# Exploring a nanobody's interface with a ribosomal subunit interface protein

The surface this nanobody covers is a patch of beta strands and a neighbouring helical stretch, where charged side chains mingle with aromatic and aliphatic ones. It belongs to a ribosomal subunit interface protein from the Parcubacteria group. Every structure and binding effect here comes from computation, with nothing measured at the bench.

The target, possibly one domain of the full protein: MRIEIKGTELVVTPALKEYIEKKFQPISRFVKRNEEQEGEKVLFVEVAKTTKHHRKGPIFYAEATLRLAKNILRAESVSSDLKSAIDQLKGVFKREVLRYKEKTDTRKKR

The starting nanobody: QVQLVESGGGSVQAGGSLRLSCAASGTISRITRYGWFRQAPGKEREGVAALRKLVGATYYADSVKGRFTVSLDNAKNTVYLQMNSLKPEDTALYYCAAEVRSDSSPNGYEVEIYWGQGTQVTVSA

Computed backbone of the complex, before any changes:
């Protein structure tokens, strides 16, 4: 699984890129079957700074999108702290991937 | 279910302007993103502009950046595409699309995509 990272109103430094990759790369094990059948998958991660006019500082937005053959999986997170937005995003996205995997595997159980 | 109705297409000379509209109805509360796409004859459909509802962030294809502007009127549930400095290369069938979360889960979901029927834009030299 390849990870593509985009920053919006925010610079994706090498340190931030490494942090995101370390957080999300373990999810690749849950999509190995899709990759074997459909080819390499790309996880798109966006991190964005949403407002500079907020009295309590900026709001950070994070998004993960995974395009599978028949499904598009997405998670979103918003926080006043960028690392918190990313950490919450990883938790939500992992849960969504596991939910998808369980749904697609039920037809094969006996 | 979401229904999308485009309007505002037409013929214009190069350098002219048009404003496309896309009125959304149905389960609007589940819409997470609007997009504008276009398809010229013999070409694949391509993304032109997008707008995320949660944070209002916009995206533009390089070929239209600086000339096109996407906006949303939440009160009317209508997304617009303002097209300025039009070129013959912009001639295409333009589609509105909406990404809808498949259930009421606020943070993690499968995405469903709904399409309008399209509106023709023709730019003559």
């Amino acid at each position: 699984m390849r990870i593509e990272i985009k920053g919006t109103e925010l610079v994706v430094t090498p340190a931030l890129k490494e942090y995101i990759e370390k957080k999300f790369q373990p999810i690749s094990r849950f999509v190995k079957r899709n990759e074997e059948q459909e080819g390499e998958k790309v996880l798109f991660v966006e991190v964005a700074k949403t407002t500079k006019h907020h009295r309590k500082g900026p709001i950070f937005y994070a998004e993960a999108t995974l395009r599978l053959a028949k499904n598009i999986l997405r998670a979103e997170s918003v926080s006043s702290d960028l690392k918190s937005a990313i950490d919450q995003l990883k938790g939500v996205f992992k849960r969504e991937v596991l939910r998808y995997k369980e749904k697609t595997d039920t037809r094969k159980k006996r | 279910q979401v229904q999308l109705v485009e309007s505002g297409g037409g013929s214009v000379q190069a350098g002219g302007s048009l404003r496309l509209s896309c009125a959304a109805s149905g389960t609007i509360s589940r819409i997470t993103r609007y997009g504008w796409f276009r398809q010229a004859p013999g070409k694949e459909r391509e993304g032109v502009a997008a707008l995320r509802k949660l944070v209002g962030a916009t995206y533009y294809a390089d070929s239209v950046k600086g000339r096109f502007t996407v906006s949303l009127d939440n009160a009317k549930n209508t997304v617009y595409l303002q097209m300025n400095s039009l070129k013959p290369e912009d001639t295409a069938l333009y589609y509105c699309a909406a990404e809808v979360r498949s259930d009421s889960s606020p943070n993690g979901y499968e995405v469903e995509i709904y399409w309008g029927q399209g509106t023709q834009v023709t730019v003559s030299a």

Residues are numbered sequentially along each chain, without an antibody numbering scheme. All substitutions are in the binder, and each variant is compared with the template, the best design so far.

At the start, the binder's CDR3 loop forms backbone hydrogen bonds with target Ile72, Arg74 and Glu76. CDR2 rests against target Tyr61, while CDR1 reaches target Glu63.

## What happens with leucine 54 to asparagine, valine 55 to phenylalanine and tyrosine 109 to lysine?

In CDR2, Leu54 and Val55 lean on target Tyr61, and Val55 also meets target Thr50. In CDR3, Tyr109 lies against target Arg74 and Glu76, hydrogen bonding to both.

The variant ranks far worse and is dropped. The model cannot place it reliably, so no single substitution can be blamed.

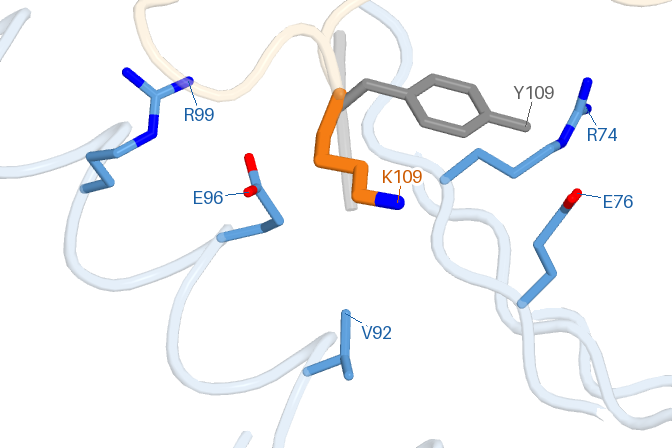
Tyrosine 109 to lysine, with the old side chain gray, the new one orange and target residues, including Arg74 and Glu76, blue. Only one of the repeated predictions is pictured each time, with dashes for its possible hydrogen bonds; only those that persist from model to model count as bonds in the text.

## What does leucine 54 to threonine do?

Leu54 sits against the ring of target Tyr61. Replacing it is expected to enhance affinity, and Thr54 joins the template. The threonine just grazes target Glu76, so a smaller, polar side chain may suit this partly charged spot.

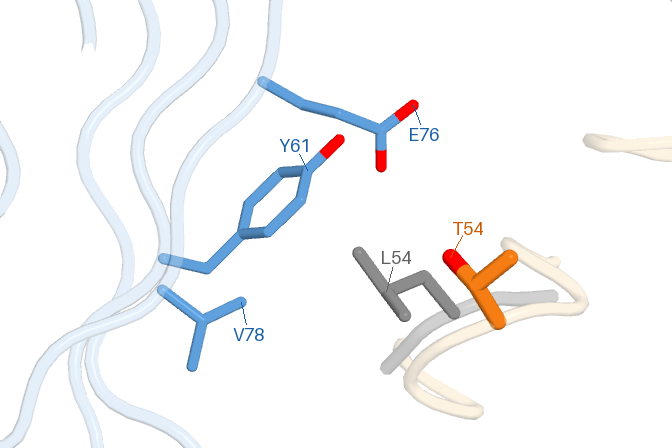
Leucine 54 to threonine, near target Tyr61, Glu76 and Val78.

## How does glycine 108 to serine fare?

Gly108, in CDR3, brushes target Arg74 and Ala75 on the strand and Val92, Glu96 and Arg99 on the helix. Serine is predicted to weaken binding, so glycine stays. The new side chain does settle against target Glu96, which leaves the loss unexplained.

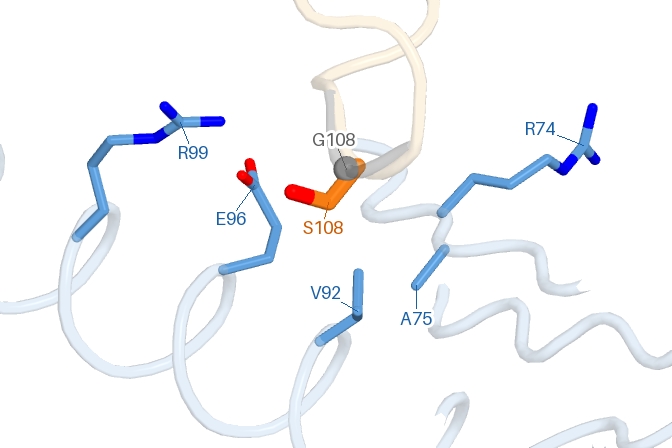
Glycine 108 to serine, among target Ala75, Val92 and Glu96.

## What about glutamate 99 to glutamine, glycine 108 to glutamine and tyrosine 109 to arginine?

The binder's Glu99, also in CDR3, forms a salt bridge with target Arg74. Gly108 makes only glancing contacts, and Tyr109 covers target Arg74 and Glu76.

By the model, this variant is far less likely to bind, and it is discarded. No dependable complex emerges. Removing an acid and adding a base near target Arg74 could be unfavorable, though bulk at position 108 might also matter.

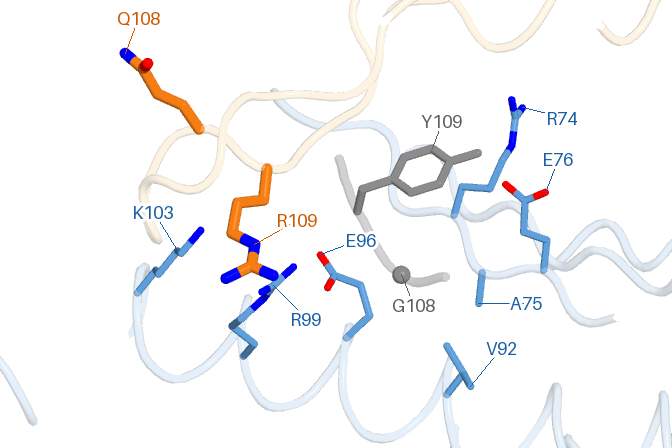
Tyrosine 109 to arginine and glycine 108 to glutamine, overlaid on the template's pose near target Arg74, Glu76 and Glu96.

## Does tyrosine 109 to glycine make a difference?

Tyr109 bonds to target Arg74 through its backbone, while its side chain engages target Arg74 and Glu76. The substitution is expected to hurt, and the template is unchanged.

Gly109 keeps the backbone bond. Binder Thr54 gains packing with target Glu76, and binder Glu110 with target Tyr100, but these apparently do not make up for the missing ring and hydroxyl.

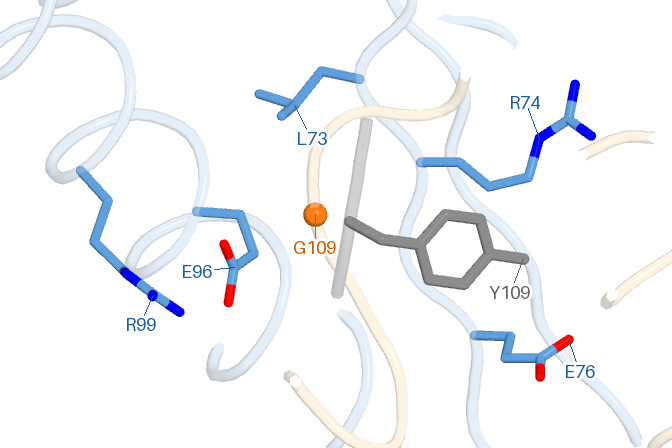
Tyrosine 109 to glycine, beside target Leu73, Arg74 and Glu76.

## What comes of arginine 101 to tyrosine?

Arg101 sits in CDR3 without any lasting target contact. The variant ranks far worse and is set aside. With no trustworthy placement on the target, there are no contacts to explain why.

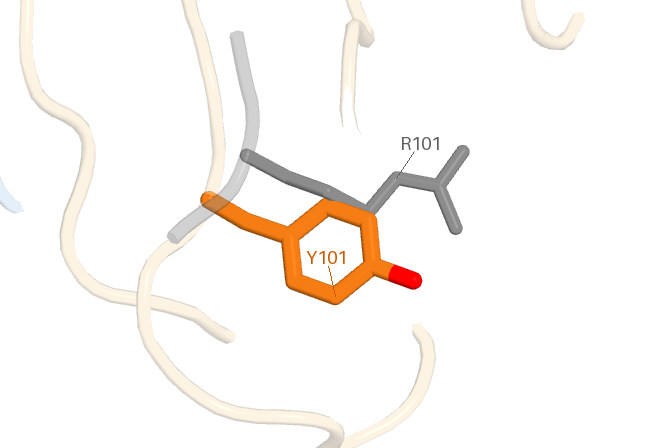
Arginine 101 to tyrosine, with no target residue near enough to draw.

## How do threonine 32 to serine, arginine 101 to tyrosine and tyrosine 109 to glycine combine?

Neither Thr32, in CDR1, nor Arg101 holds on to the target, while Tyr109 occupies the surface of target Arg74 and Glu76. Together the substitutions are predicted to strengthen binding, and all three enter the template.

Tyr101 now lies against those same target residues and hydrogen bonds to Glu76. Gly109 retains its backbone bond, Ser32 skims target Glu76, and binder Glu110 gains contact with target Tyr100.

The tyrosine's job seems to have moved along the loop. Two tyrosines may compete for one site, while having neither leaves it bare, which would explain why each change ranks worse alone. The share due to Ser32 is unknown.

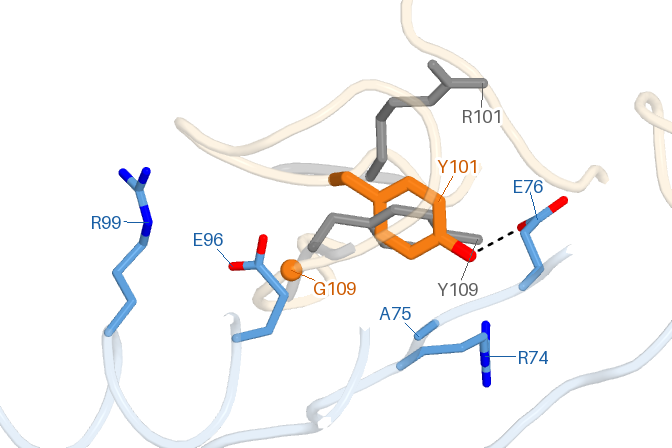
Tyrosine 109 to glycine and arginine 101 to tyrosine, around target Arg74 and Glu76.

## What follows from asparagine 107 to threonine, glycine 108 to valine and valine 111 to isoleucine?

Along CDR3, Asn107 makes a backbone bond with target Glu76 and touches target Val92, and Gly108 has only faint contacts. Val111 makes a backbone bond with target Ile72 and rests against it and target Arg74.

This variant ranks better and becomes the template. The backbone bonds persist, and although Thr107 gives up target Val92, Val108 nestles against target Ala75 and Glu96. Elsewhere, binder Ser32 gains hydrogen bonds to target Arg74 and Glu76, while binder Arg52 loses its salt bridge with target Glu63. Fuller packing between strand and helix may contribute, but the credit cannot be divided.

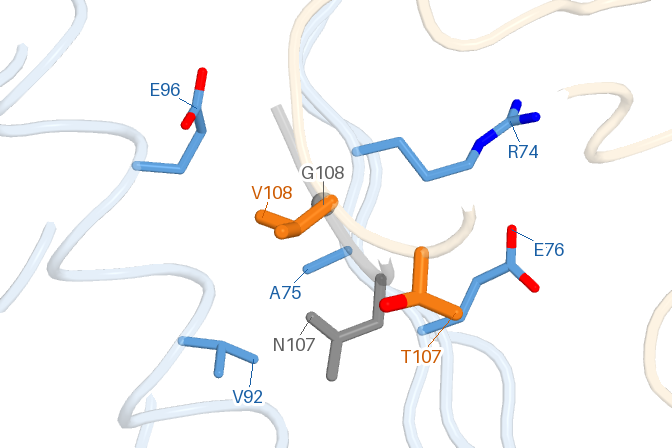
Glycine 108 to valine and asparagine 107 to threonine, near target Ala75, Glu76, Val92 and Glu96.

## What is the effect of valine 108 to serine?

Val108 contacts target Ala75 and Glu96. Predicted binding is about the same with serine, and valine is retained. Ser108 keeps both contacts and adds a hydrogen bond to target Glu96, perhaps offsetting its smaller nonpolar surface. Since serine ranks below glycine in an earlier template, its effect probably depends on the surrounding loop.

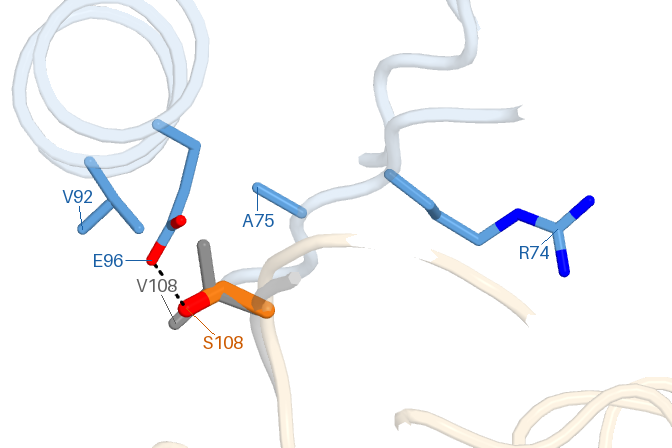
Valine 108 to serine, beside target Ala75, Val92 and Glu96.

## How does serine 32 to phenylalanine turn out?

Ser32 hydrogen bonds to target Arg74 and Glu76. The substitution is expected to reduce affinity sharply and is not kept. Phe32 presses against target Arg74, but the hydrogen bonds vanish, and binder Thr54 loses its packing with target Tyr61. The ring is probably too large and nonpolar for this position.

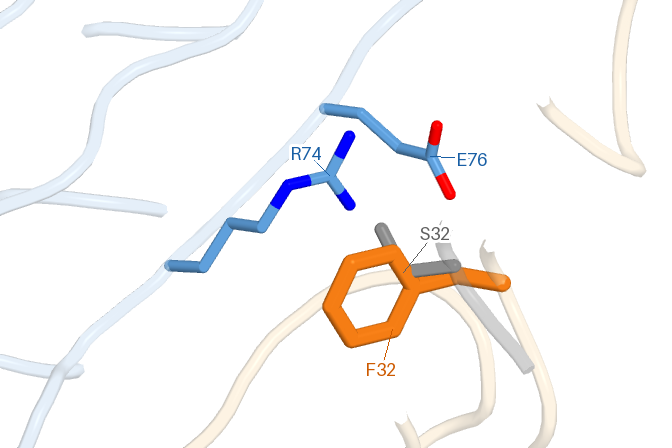
Serine 32 to phenylalanine, next to target Arg74 and Glu76.

## Does serine 102 to arginine change anything?

Ser102, in CDR3, has no consistent partner on the target. The variant ranks about level with the template, which stays as it is. Arg102 only brushes target Asn71, presumably too lightly to matter.

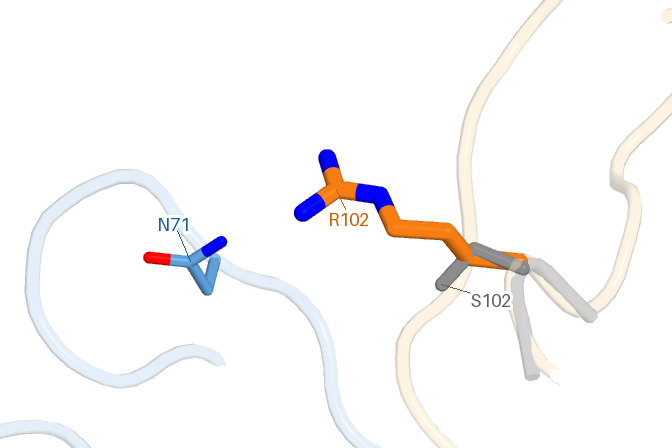
Serine 102 to arginine, near target Asn71.

## What happens with alanine 57 to leucine?

Ala57 lies in CDR2 and makes no sustained target contact. With leucine the nanobody is more likely to bind, by the model, so Leu57 is carried forward. It lightly touches target Ala48 and Tyr61. It may extend the nonpolar patch there, though such faint contacts are only a partial explanation.

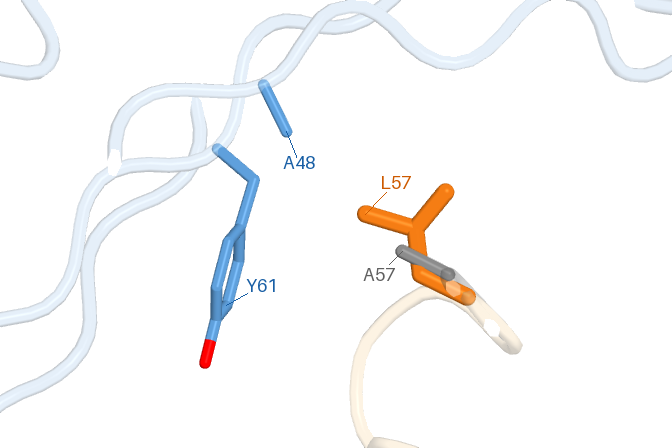
Alanine 57 to leucine, beside target Ala48 and Tyr61.

## What about arginine 33 to tyrosine, tyrosine 101 to phenylalanine and glutamate 110 to serine?

Arg33, in CDR1, pairs with target Glu63, and Tyr101 hydrogen bonds to target Glu76. Glu110, in CDR3, has several target partners: a hydrogen bond to Asn71, packing with Leu73 and Tyr100, and a salt bridge to Lys103.

The combination is expected to hurt and is left behind. Tyr33 merely skims target Arg74, Phe101 keeps its packing without the hydrogen bond, and Ser110 retains only the bond to target Asn71. These losses probably outweigh new contacts from binder Tyr59 to target Thr8 and Glu46, but their separate costs are unknown.

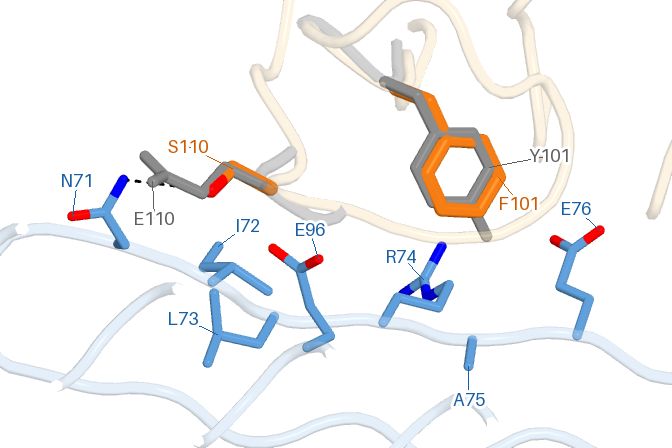
Glutamate 110 to serine and tyrosine 101 to phenylalanine, along target Asn71, Leu73, Arg74 and Glu76.

## How do threonine 54 to leucine, valine 108 to serine and isoleucine 111 to valine fare together?

Thr54 by now touches target Tyr61 and hydrogen bonds to target Glu76. Val108 meets target Ala75 and Glu96, and Ile111 lies against target Ile72 and Arg74.

Little changes in predicted affinity, so the template stands. Leu54 trades the hydrogen bond for contact with target Val78, and Ser108 gains a bond to target Glu96. Val111 keeps target Ile72 but loses target Arg74. The gains and losses may simply cancel.

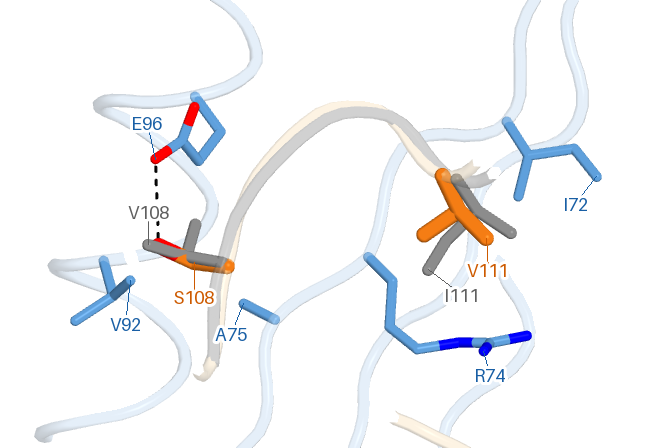
Valine 108 to serine and isoleucine 111 to valine, near target Ile72, Arg74, Ala75 and Glu96.

## What comes of arginine 52 to phenylalanine, tyrosine 59 to asparagine and glutamate 110 to glutamine?

In CDR2, Arg52 forms a salt bridge with target Glu46 and leans on target Tyr61, but sits near the positive charge of target Lys6. Tyr59 grazes that lysine. Glu110 similarly pairs with target Lys103 while lying near negative target Glu96.

The ranking is essentially unchanged, and none of the three is adopted. Phe52 still contacts target Glu46 and Tyr61, Asn59 makes only light contacts, and Gln110 rests on target Asn71 and Leu73. Binder Arg33 picks up a salt bridge with target Glu46, and binder Ile113 meets target Ile72. These additions, with reduced repulsion, may balance the lost charge pairs.

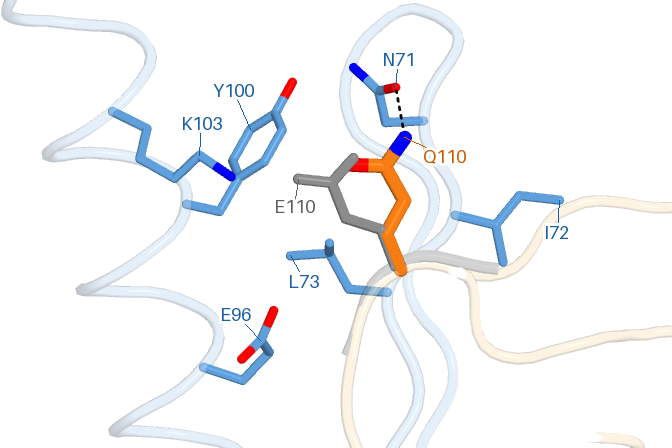
Glutamate 110 to glutamine, among target Asn71, Leu73, Glu96, Tyr100 and Lys103.

## What do valine 55 to tyrosine, tyrosine 59 to methionine and tyrosine 101 to aspartate do?

Val55 rests on target Tyr61, Tyr59 brushes target Lys6, and Tyr101 covers target Arg74 and Glu76. This set is predicted to weaken binding greatly and is rejected. The model finds no convincing arrangement for the complex. Swapping the ring for an acid beside target Glu76 is a plausible cause, as is crowding at position 55.

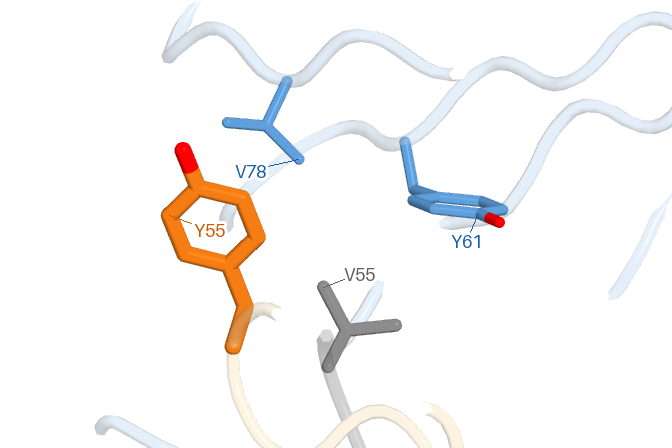
Valine 55 to tyrosine, near target Tyr61 and Val78.

## The resulting design and what the target favors

The best design overall: QVQLVESGGGSVQAGGSLRLSCAASGTISRISRYGWFRQAPGKEREGVAALRKTVGLTYYADSVKGRFTVSLDNAKNTVYLQMNSLKPEDTALYYCAAEVYSDSSPTVGEIEIYWGQGTQVTVSA

It differs from the start by Ser32, Thr54, Leu57, Tyr101, Thr107, Val108, Gly109 and Ile111. It ranks far better than the starting nanobody, and its interface is predicted with confidence.

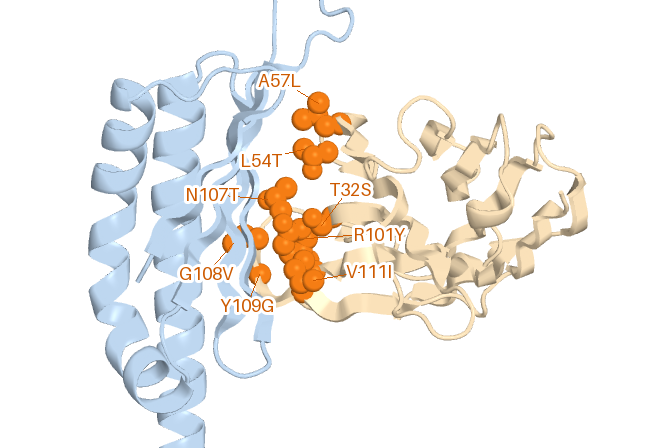
The whole final complex, with the target pale blue, the binder pale orange and side chains that differ from the start as orange spheres.

The predictions favor a CDR3 whose backbone, at positions 107, 109 and 111, pairs with target Glu76, Arg74 and Ile72. Target Arg74 and Glu76 are best served by a single tyrosine, here binder Tyr101 with glycine at 109, and a small hydrogen bonding residue at binder position 32. Binder Glu99 and Arg33 supply opposite charges for target Arg74 and Glu63, though neither is tested alone.

Around target Tyr61, the model favors binder Thr54 and Leu57, with Val55 retained. In the remodelled CDR3, position 108 accepts valine or serine, and position 111 suits a branched nonpolar side chain. Position 110 seems to want the reach of glutamate or glutamine, and position 52 tolerates arginine or phenylalanine, although that evidence comes from combined substitutions.

The predictions argue against a bulky ring at binder position 32, and against having tyrosine at both 101 and 109 or at neither. Every variant that swaps this tyrosine for a charged residue also ranks far worse, though each carries other substitutions too.